Fitting a nanobody to a staphylococcal DUF3883 domain

The site on this DUF3883 domain-containing protein from Staphylococcus haemolyticus posed a problem of mixed chemistry. Along its helices, greasy and aromatic side chains lay among lysines, glutamates and amides, with strands and loops adding more of both kinds nearby. A binder had to cover nonpolar surface without stranding the polar groups beside it. Nothing here was measured in the laboratory: structures and binding effects alike were predicted by computation.

Target sequence: MSQIDKPKASTYAKKYKTSTKKQTDDDIEKAHKENKITGQIGEKLAYQYFMNLIEKNISDKNLQEQFINTIDTSMGELHGYGYDMTAFDPQNLDSPVEKYIEIKATKSKKEDEPFYLSLNEIYAMYENPQKYLIFRIIRLNSKTPKFYIIDPYENHDEFESVEDLIEKVFNAECIQFKIFNVKP

Starting nanobody (VHH) sequence: QVQLQESGGGSVQPGGSLTLSCAASGYDFDDSLTGWFRQAPGKENEGVAAILTRLGDTTYADSVKGRFTISRDNAKDTVYLRMNSLKPEDTAIYYCASFGLDPGSGELDQYWGQGTQVTVSS

Co-folded model of the target and the binder:
Amino acid sequence: MSQIDKPKASTYAKKYKTSTKKQTDDDIEKAHKENKITGQIGEKLAYQYFMNLIEKNISDKNLQEQFINTIDTSMGELHGYGYDMTAFDPQNLDSPVEKYIEIKATKSKKEDEPFYLSLNEIYAMYENPQKYLIFRIIRLNSKTPKFYIIDPYENHDEFESVEDLIEKVFNAECIQFKIFNVKP
Amino acid sequence: QVQLQESGGGSVQPGGSLTLSCAASGYDFDDSLTGWFRQAPGKENEGVAAILTRLGDTTYADSVKGRFTISRDNAKDTVYLRMNSLKPEDTAIYYCASFGLDPGSGELDQYWGQGTQVTVSS
């Protein structure tokens, strides 16, 4: 599985304007429907990737096993965390940094296939500066699967709000509202 | 050279059972994600089951959960899919697939078998 650069442009973004375009029932269903098995395979593949990264970067077998054993995949089955996995970055052993990793897997052959983030994922990203990564896998059921990594803080030290993060990092549209009450 | 060899396909009546085998060679099978995908006529390829061979951790498609069991034997570099209570909608070509380190490149790569036909009909 080869790493690619994250898409610089989207064939979908110009098709949808923010909040003003009416969406079909199919669009809404697809936006919230995940292929459960594709997502689960993607999570296991991400585990394999980080285990291999630890093996390549740590030659001491005892230390290597300690870092591998800290990989935690239990969050992917629980709501409310906003990420699927944690792993330590082995590239800086003097100051190892735990990363919180959200995995977004798709069978799509389009490198710019959109993905969805929940509010919990966006808050986890905002609340954990320099620690949150998105691991995007595409073409998962093909002979040529690819991935790219999004670091929301790659070019930013901090954000003023969740809204500021979304605006600066992503080309995104909101497709659903939660209504708490009607204003008086 | 990486090879995945499937066996155990065939024809059965509804309610029958089959066990598929996938023998792997040419890479580090013991540190892989290995599993089964299937393609029914006119349909897209879909994941069926997968296992992390190091940990033994498994996943299943909802449509097969409780009926199919994936397992591995790391001493034989083999993954099994035991399929019980087979239904006509399980009819497909079943492919073994593995994500593992290519010993030549050291990169995580994906390998596919040739496929084995499973037919469930009265």
């Amino acid at each position: 599985m080869s790493q690619i650069d994250k898409p610089k442009a989207s064939t979908y973004a110009k098709k949808y304007k923010t909040s003003t375009k009416k969406q079909t029932d199919d669009d809404i269903e697809k936006a919230h429907k995940e292929n459960k098995i594709t997502g689960q395979i993607g999570e296991k593949l991400a585990y394999q990737y980080f285990m291999n990264l630890i093996e390549k970067n740590i030659s001491d077998k005892n230390l290597q096993e300690q870092f591998i054993n800290t990989i935690d995949t239990s969050m992917g089955e629980l709501h409310g965390y906003g990420y699927d996995m944690t792993a330590f970055d082995p590239q800086n052993l003097d100051s190892p940094v735990e990363k919180y990793i959200e995995i977004k897997a798709t069978k799509s052959k389009k490198e710019d296939e959109p993905f969805y983030l929940s509010l919990n994922e966006i808050y986890a990203m905002y609340e954990n500066p320099q620690k949150y990564l998105i691991f995007r896998i595409i073409r998962l059921n093909s002979k040529t699967p690819k991935f790219y990594i999004i670091d929301p803080y790659e070019n930013h030290d901090e954000f003023e709000s969740v809204e500021d993060l979304i605006e600066k990092v992503f080309n995104a549209e909101c497709i659903q509202f939660k209504i708490f009450n009607v204003k008086p | 050279q990486v090879q995945l060899q499937e066996s155990g396909g065939g024809s059965v009546q509804p309610g029958g059972s089959l066990t598929l085998s996938c023998a792997a060679s040419g890479y580090d099978f013991d540190d892989s994600l290995t599993g089964w995908f299937r393609q029914a006529p006119g349909k897209e390829n879909e994941g069926v089951a997968a296992i992390l061979t190091r940990l033994g951790d498994t996943t299943y498609a909802d449509s097969v959960k409780g009926r199919f069991t994936i397992s591995r034997d790391n001493a034989k570099d083999t993954v099994y899919l035991r399929m019980n209570s087979l239904k006509p909608e399980d009819t497909a070509i079943y492919y073994c697939a593995s994500f593992g380190l290519d010993p030549g490149s050291g990169e995580l790569d994906q390998y596919w078998g040739q496929g084995t036909q499973v037919t469930v009909s009265s």

Residues are numbered sequentially along each chain, without an antibody numbering scheme. In the starting model, the binder's CDR2 lay along the target helix bearing Lys44, Tyr47 and Met51, while CDR3 reached the target's Leu45, Asn52 and Pro145. Binder framework residues also took part, with Phe37 against the target's Ile41 and Trp112 against its loop from Asn141 to Lys143. This design was the first running best, and every replacement was made in the binder.

In the first step, given L33I, the binder was predicted to bind the target far worse. Its Leu33, in CDR1, had rested against the target's Leu45 and Lys44, whose long side chain offers nonpolar surface below the charge. With isoleucine, no reliable binding arrangement emerged. The two residues are equal in size and similarly greasy, so the difficulty was probably one of shape. Leucine stayed.

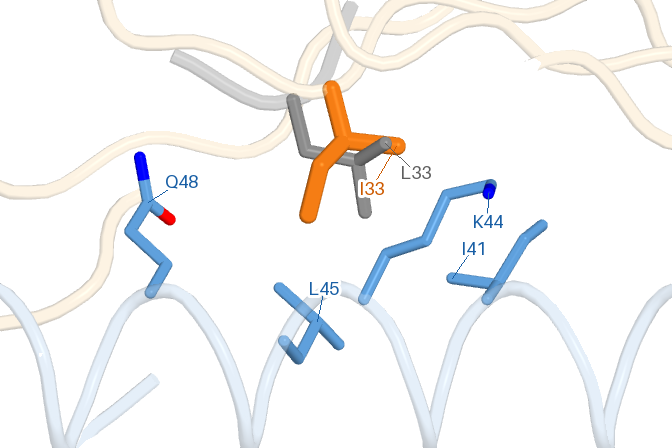
L33I with target Ile41, Lys44, Leu45 and Gln48, the old side chain in gray, the new one in orange and the target's residues in blue. Here and below, any dashes link polar atoms that lie close in one sampled model; the text follows the consensus of the predictions, so the two can differ.

Introduced in the next step, R54E/D109N was a large setback for predicted binding. The binder's Arg54, in CDR2, had lain against the target's Met51 and formed salt bridges with its Glu55 and Glu65, whereas Asp109 in CDR3 had only grazed the target's Met1. The variant could not be placed with confidence. A glutamate facing acidic partners was a plausible cause, though the two replacements were not separated. Both were dropped.

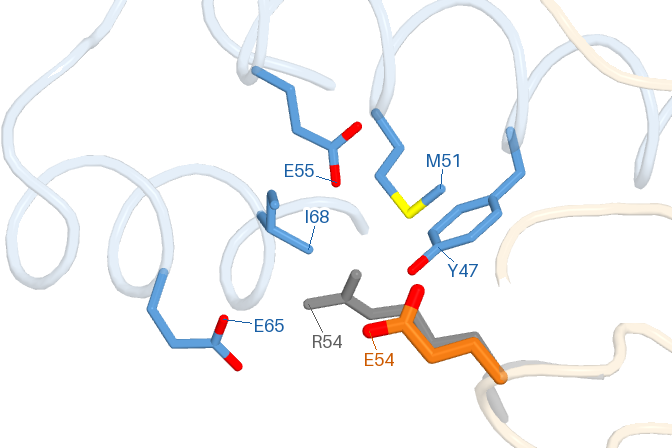
R54E laid onto the earlier design's pose, with target Tyr47, Met51, Glu55 and Glu65.

Carrying R54W alone, the binder was expected to engage the target much less readily. Tryptophan might in principle have covered the target's Met51, but it had no charge to offer Glu55 or Glu65, and its rigid rings could not follow the path of an arginine. Again the model settled on no dependable complex, and arginine was retained.

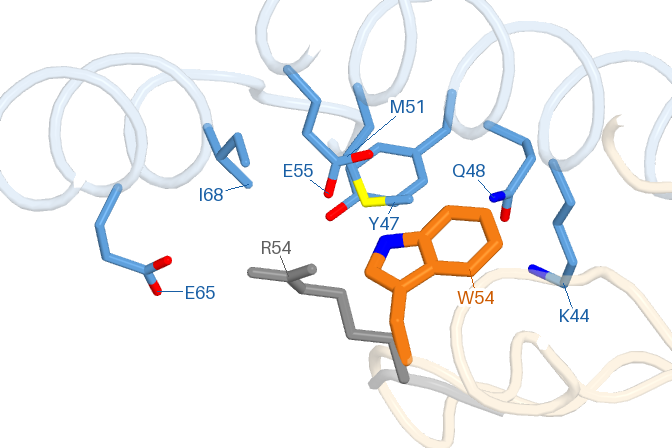
R54W laid onto the earlier design's pose, with target Tyr47, Met51, Glu55 and Glu65.

With L52D/G106E, modelled binding was far weaker. In CDR2, the binder's Leu52 had covered the target's Lys44 and Tyr47; aspartate formed a salt bridge with Lys44 but gave up that packing. In CDR3, the backbone hydrogen bond from Gly106 to the target's Lys56 gave way to one between the main chains of Glu106 and the target's Met1. The whole binder shifted, bringing its Leu33 onto the target's Gln40 and Ile41 and taking its Asp31 away from the target's Gln48 and Met51. The new salt bridge evidently did not repay the combined disruption, and the pair was discarded.

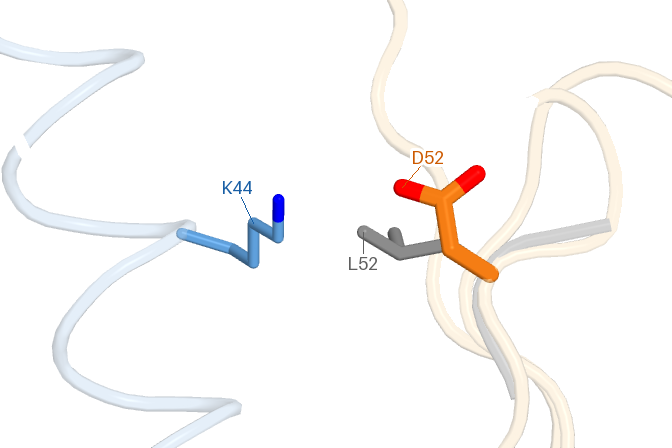
L52D with target Lys44, the old binder laid onto the new pose.

The pair D57E/G106N dealt predicted binding a heavy setback. The binder's Asp57, in CDR2, had formed a salt bridge with the target's Lys44, and glutamate kept that charge on a longer arm. Asparagine at binder position 106 replaced the glycine whose backbone had bonded to the target's Lys56. No trustworthy pose resulted. Glycine allows backbone angles that other residues resist, which might explain trouble in both variants that lost it, but neither tested it alone. The running best stood.

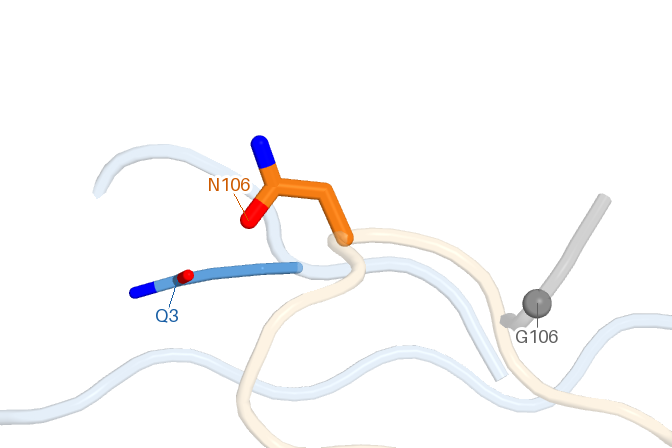
G106N laid onto the earlier design's pose, with target Gln3.

Bearing R54K, the binder was computed to bind much less readily. Lysine still lay against the target's Met51 and paired with Glu55, but no longer reached Glu65. The binder's Asp31 also left the target's Met51, and its framework Asn45 lost a backbone hydrogen bond to the target's Asn141. Positive charge alone thus seemed insufficient at this position, where arginine's length and broad guanidinium group may both have mattered. Lysine was not kept.

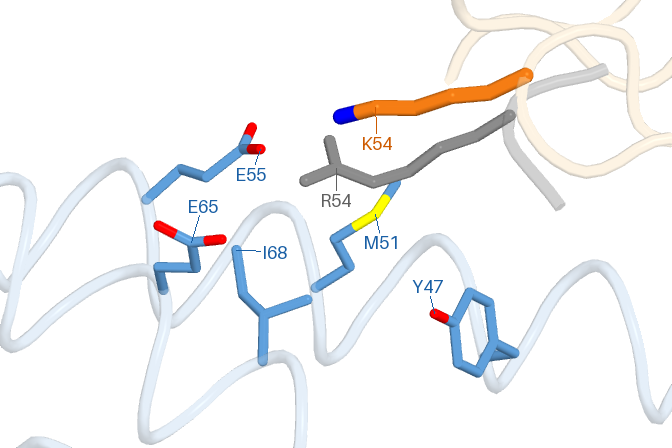
R54K with target Tyr47, Met51, Glu55 and Glu65.

Given L101I, the binder was predicted to bind the target better. Its Leu101, in CDR3, had leaned on the target's polar Asn52. Isoleucine instead nestled against the target's Gln48, Tyr49, Phe135 and Phe147, while its backbone hydrogen-bonded to Asn52. The binder's Pro103 also settled onto the target's Tyr49, Asn52 and Leu53. Seating a hydrocarbon side chain among aromatic rings probably outweighed the losses, which included the salt bridge from the binder's Arg54 to the target's Glu65. That bridge was therefore dispensable, at least here. This variant became the running best.

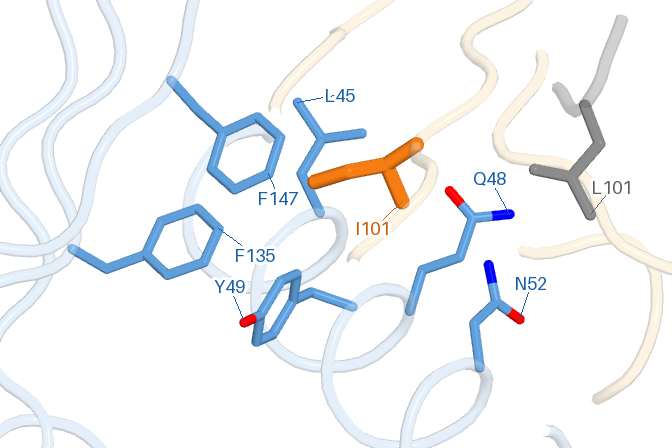
L101I with target Gln48, Tyr49, Asn52, Phe135 and Phe147, the old binder laid onto the new pose.

Introduced into that design, T58Y/D102W was a neutral change for predicted binding. At binder position 58, in CDR2, tyrosine merely brushed the target's Lys44, as threonine had. In CDR3, Asp102 had hardly reached the target's Phe147, and tryptophan lay on Asn52 instead. Meanwhile the binder's Arg54 slipped off the target's Met51. The added rings found little nonpolar surface to cover, which may be why they brought no net gain. Neither was carried forward.

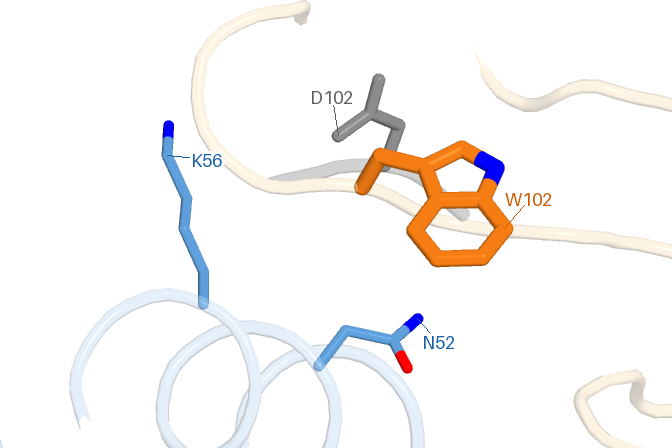
D102W with target Asn52 and Lys56.

With L33V, the binder was expected to take hold of the target more readily. Valine kept leucine's contacts with the target's Lys44 and Leu45. The binder's Ala50 now met the target's Ile41, while its Leu108 came off the target's Leu45. A smaller side chain may have let the surfaces sit closer. Valine branches next to the backbone just as isoleucine does, so branching alone could not explain the first step; isoleucine's extra carbon might, although it was tried before L101I was present. Val33 joined Ile101 in the running best.

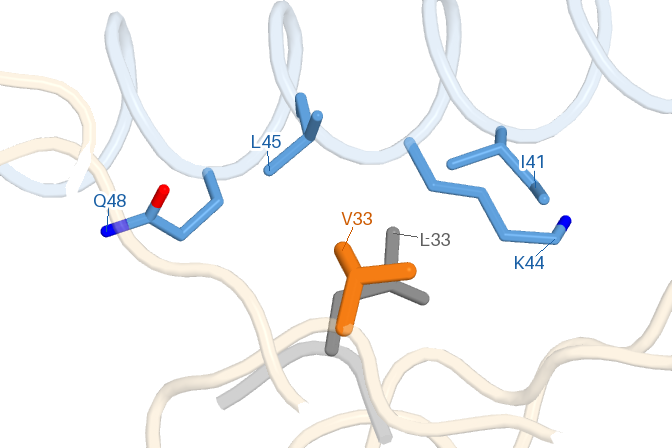
L33V with target Ile41, Lys44, Leu45 and Gln48.

Given V33P/I101V, the binder was predicted to bind far worse. Its Val33 had sat on the target's Lys44 and Leu45, and its Ile101 had lain among the target's Tyr49, Phe135 and Phe147, by now with a backbone hydrogen bond to Gln48. The variant yielded no credible complex. Proline could have distorted the backbone, or valine could have been too short to fill the aromatic patch, and this step could not distinguish the two. Both were dropped.

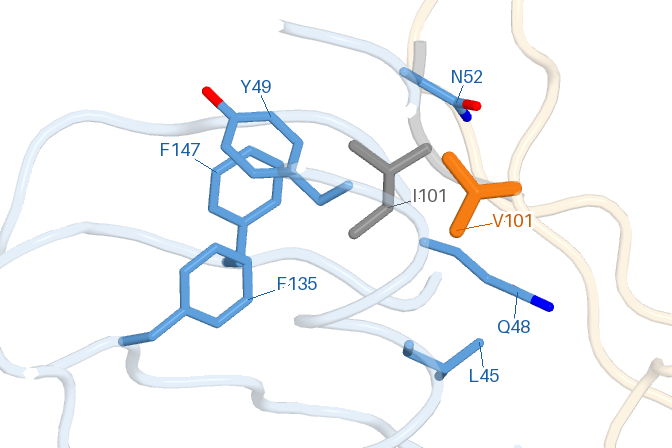
I101V with target Gln48, Tyr49, Phe135 and Phe147.

On its own, D31N made essentially no difference to computed binding. The binder's Asp31, in CDR1, had been hydrogen-bonded to the target's Asn52, and asparagine made a backbone hydrogen bond to the target's Gln48 instead. Removing a negative charge near the target's Glu55 might have seemed helpful, but the result looked like an even exchange of polar contacts. Aspartate remained.

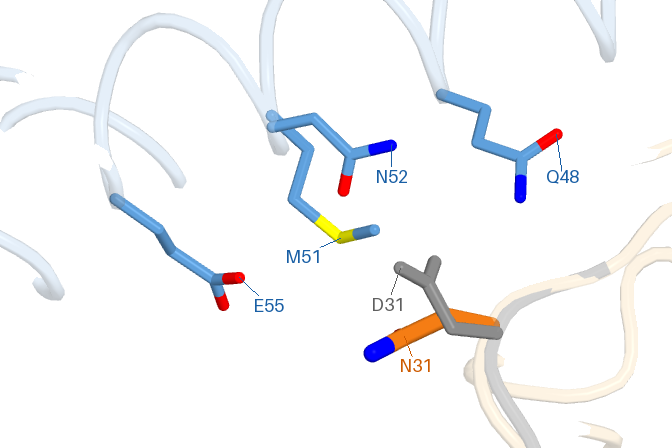
D31N with target Gln48, Met51, Asn52 and Glu55.

Carrying R54N/G100I, the binder was modelled as binding less readily. The short, neutral Asn54 lost arginine's salt bridge to the target's Glu55 and only skimmed Met51. In CDR3, Gly100 had been in slight contact with the target's Leu45 and Gln48, and isoleucine found no lasting partner. The loss at position 54 was the likelier cause, in keeping with the other substitutes for arginine, though it was not isolated. The running best was unchanged.

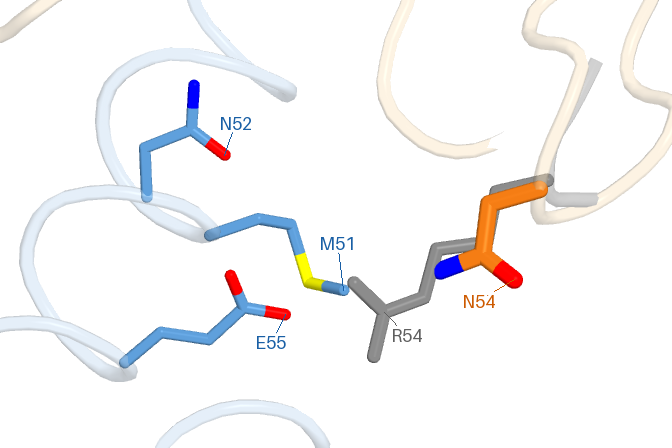
R54N with target Met51, Asn52 and Glu55.

With P103W, predicted binding was far poorer. Tryptophan lay against the same target residues as the binder's proline had, namely Tyr49, Asn52 and Leu53, but the binder's Ile101 lost touch with the target's Phe135. The larger ring, or the loss of proline's backbone restraint, may have eased CDR3 out of its seat. Proline was retained.

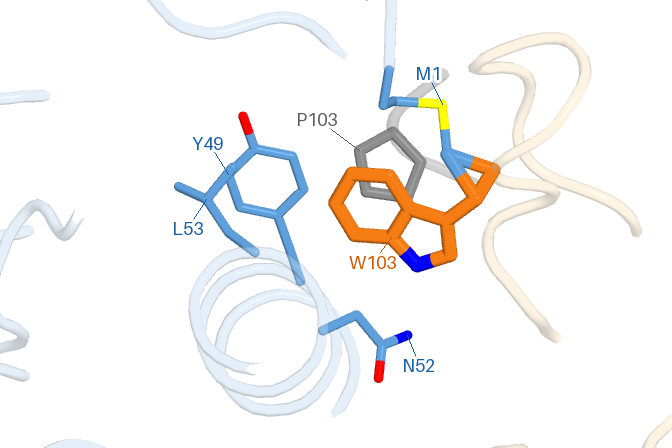
P103W with target Tyr49, Asn52 and Leu53, the old binder laid onto the new pose.

Introduced together, D31S/G100P was a setback for modelled binding. The binder's Ser31 gave up the hydrogen bond to the target's Asn52 and made only glancing contacts, while Pro100 had no consistent partner. The binder's Leu52 moved off the target's Lys44 toward Gln48 and Met51, and its Ile101 again left the target's Phe135. Proline may have bent the loop just ahead of Ile101, but serine could have shared the blame. Neither was kept.

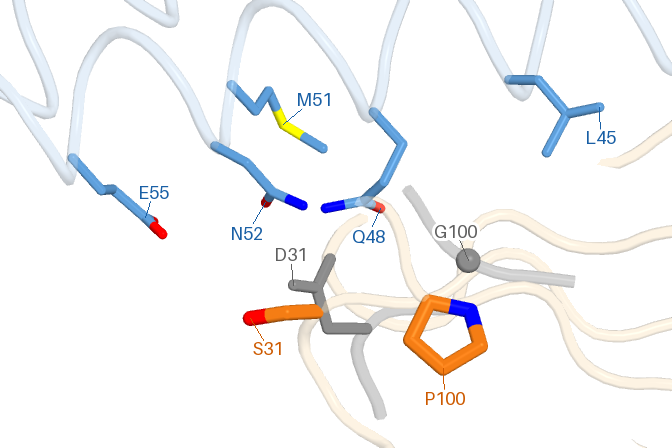
D31S/G100P with target Leu45, Gln48, Asn52 and Glu55.

Bearing L55I, the binder was expected to bind the target much as before. At this CDR2 position, isoleucine rested on the target's Tyr47 just as leucine had. Unlike the same exchange at positions 33 and 101, this one appeared to meet a surface indifferent to the exact shape. Leucine stayed.

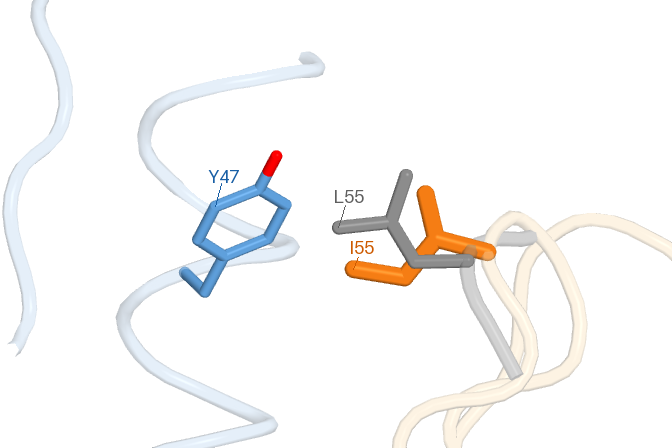
L55I with target Tyr47.

Given D31Y/L52F, the binder was predicted to bind much worse. Its Tyr31 traded aspartate's hydrogen bond with the target's Asn52 for packing on Met51 and a backbone bond to Gln48, while Phe52 kept leucine's target partners, Lys44 and Tyr47. The binder's Val33 and Leu108 gained contacts, but its Thr59 left the target's Lys44, its Ile101 left Phe135 and its Pro103 left Tyr49. One or both rings may have pushed the binder out of register, and the pair was discarded.

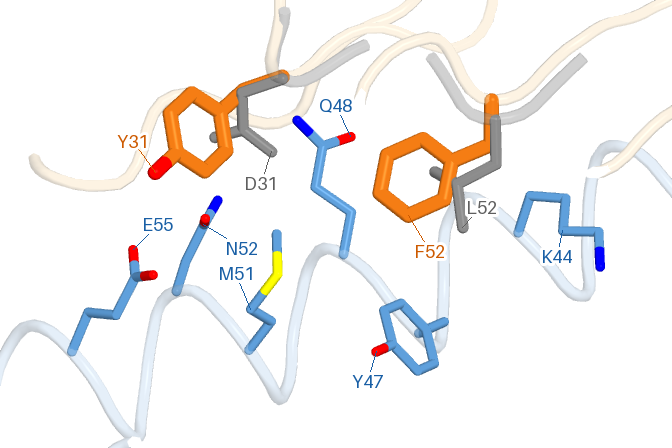
D31Y/L52F with target Lys44, Tyr47, Gln48, Met51 and Asn52.

Introduced into CDR3, G100Y/Q110A was an improvement for predicted binding. The binder's Gln110 had lain on the target's Pro145, and alanine touched both Pro145 and Lys143. The binder's Leu108 gained the target's Lys146, although its Pro103 left the target's Tyr49. Tyr100 itself made no persistent contact with the target. Alanine may have allowed a closer approach to the target loop, or tyrosine may have supported CDR3 from within, so neither could be credited alone. Both entered the running best.

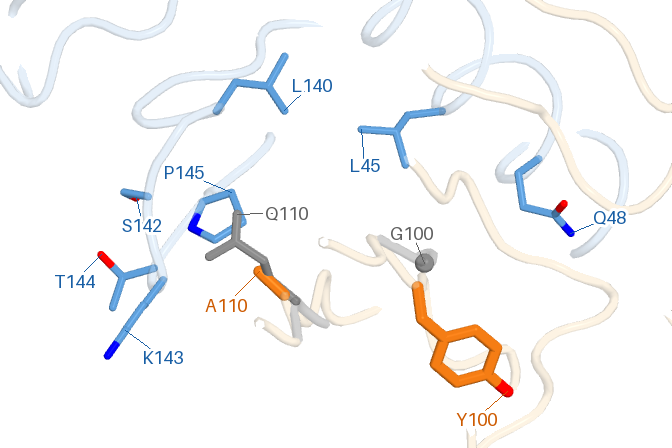
G100Y/Q110A with target Leu45, Gln48, Lys143 and Pro145.

With L55F, the binder was computed to bind about as readily as before. Phenylalanine kept leucine's contact with the target's Tyr47 and extended to Met51, but the binder's Leu52 came away from the target's Lys44. The gain and loss may have cancelled, and the replacement was not adopted.

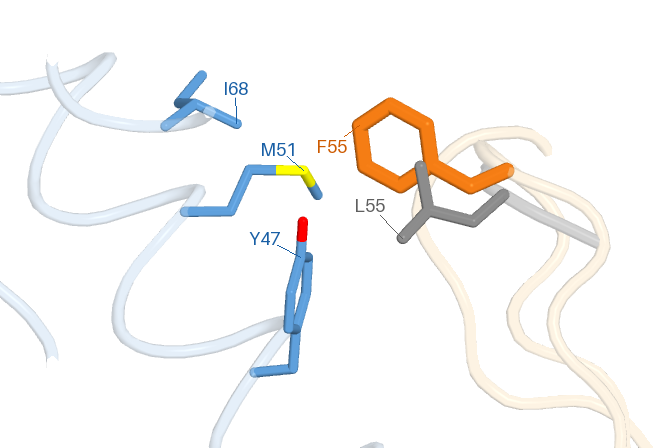
L55F with target Tyr47, Met51 and Ile68.

The overall best design carried L33V/G100Y/L101I/Q110A. It was predicted to bind far better than the starting nanobody, and its interface was modelled with confidence.

Final nanobody sequence: QVQLQESGGGSVQPGGSLTLSCAASGYDFDDSVTGWFRQAPGKENEGVAAILTRLGDTTYADSVKGRFTISRDNAKDTVYLRMNSLKPEDTAIYYCASFYIDPGSGELDAYWGQGTQVTVSS

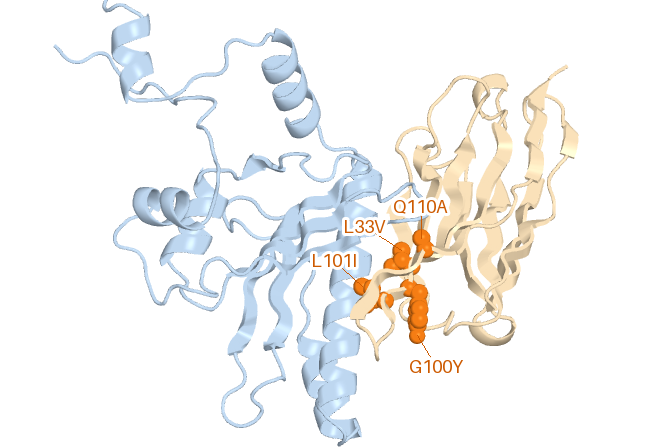
The whole final complex, with the target in pale blue, the binder in pale orange and the side chains that differ from the start as orange spheres.

For this target, the predictions favored closely fitted nonpolar side chains over added bulk. In the binder, that meant isoleucine at 101 against the target's Leu45, Tyr49, Phe135 and Phe147, proline nearby at 103, and a small valine at 33 over the target's Lys44 and Leu45. Alanine at 110 and tyrosine at 100 were favored as a pair. The binder's Phe99, Leu108 and Trp112 covered the target's stretch from Leu140 to Phe147, and its Phe37 and Ala50 covered the target's Ile41, though none of these was varied.

In CDR2, the models favored arginine at 54 for the target's Met51 and Glu55, with even lysine a poor substitute. Leu52 and Asp57, which met the target's Lys44, seemed best left alone, as did Gly106 in CDR3, although all were changed only in pairs. Position 55 tolerated other hydrophobic residues and position 31 tolerated asparagine, without predicted gain. The predictions argued against isoleucine at 33, tryptophan at 103, and changes that drew the binder's Ile101 away from the target's Phe135, a loss seen only in designs expected to bind worse.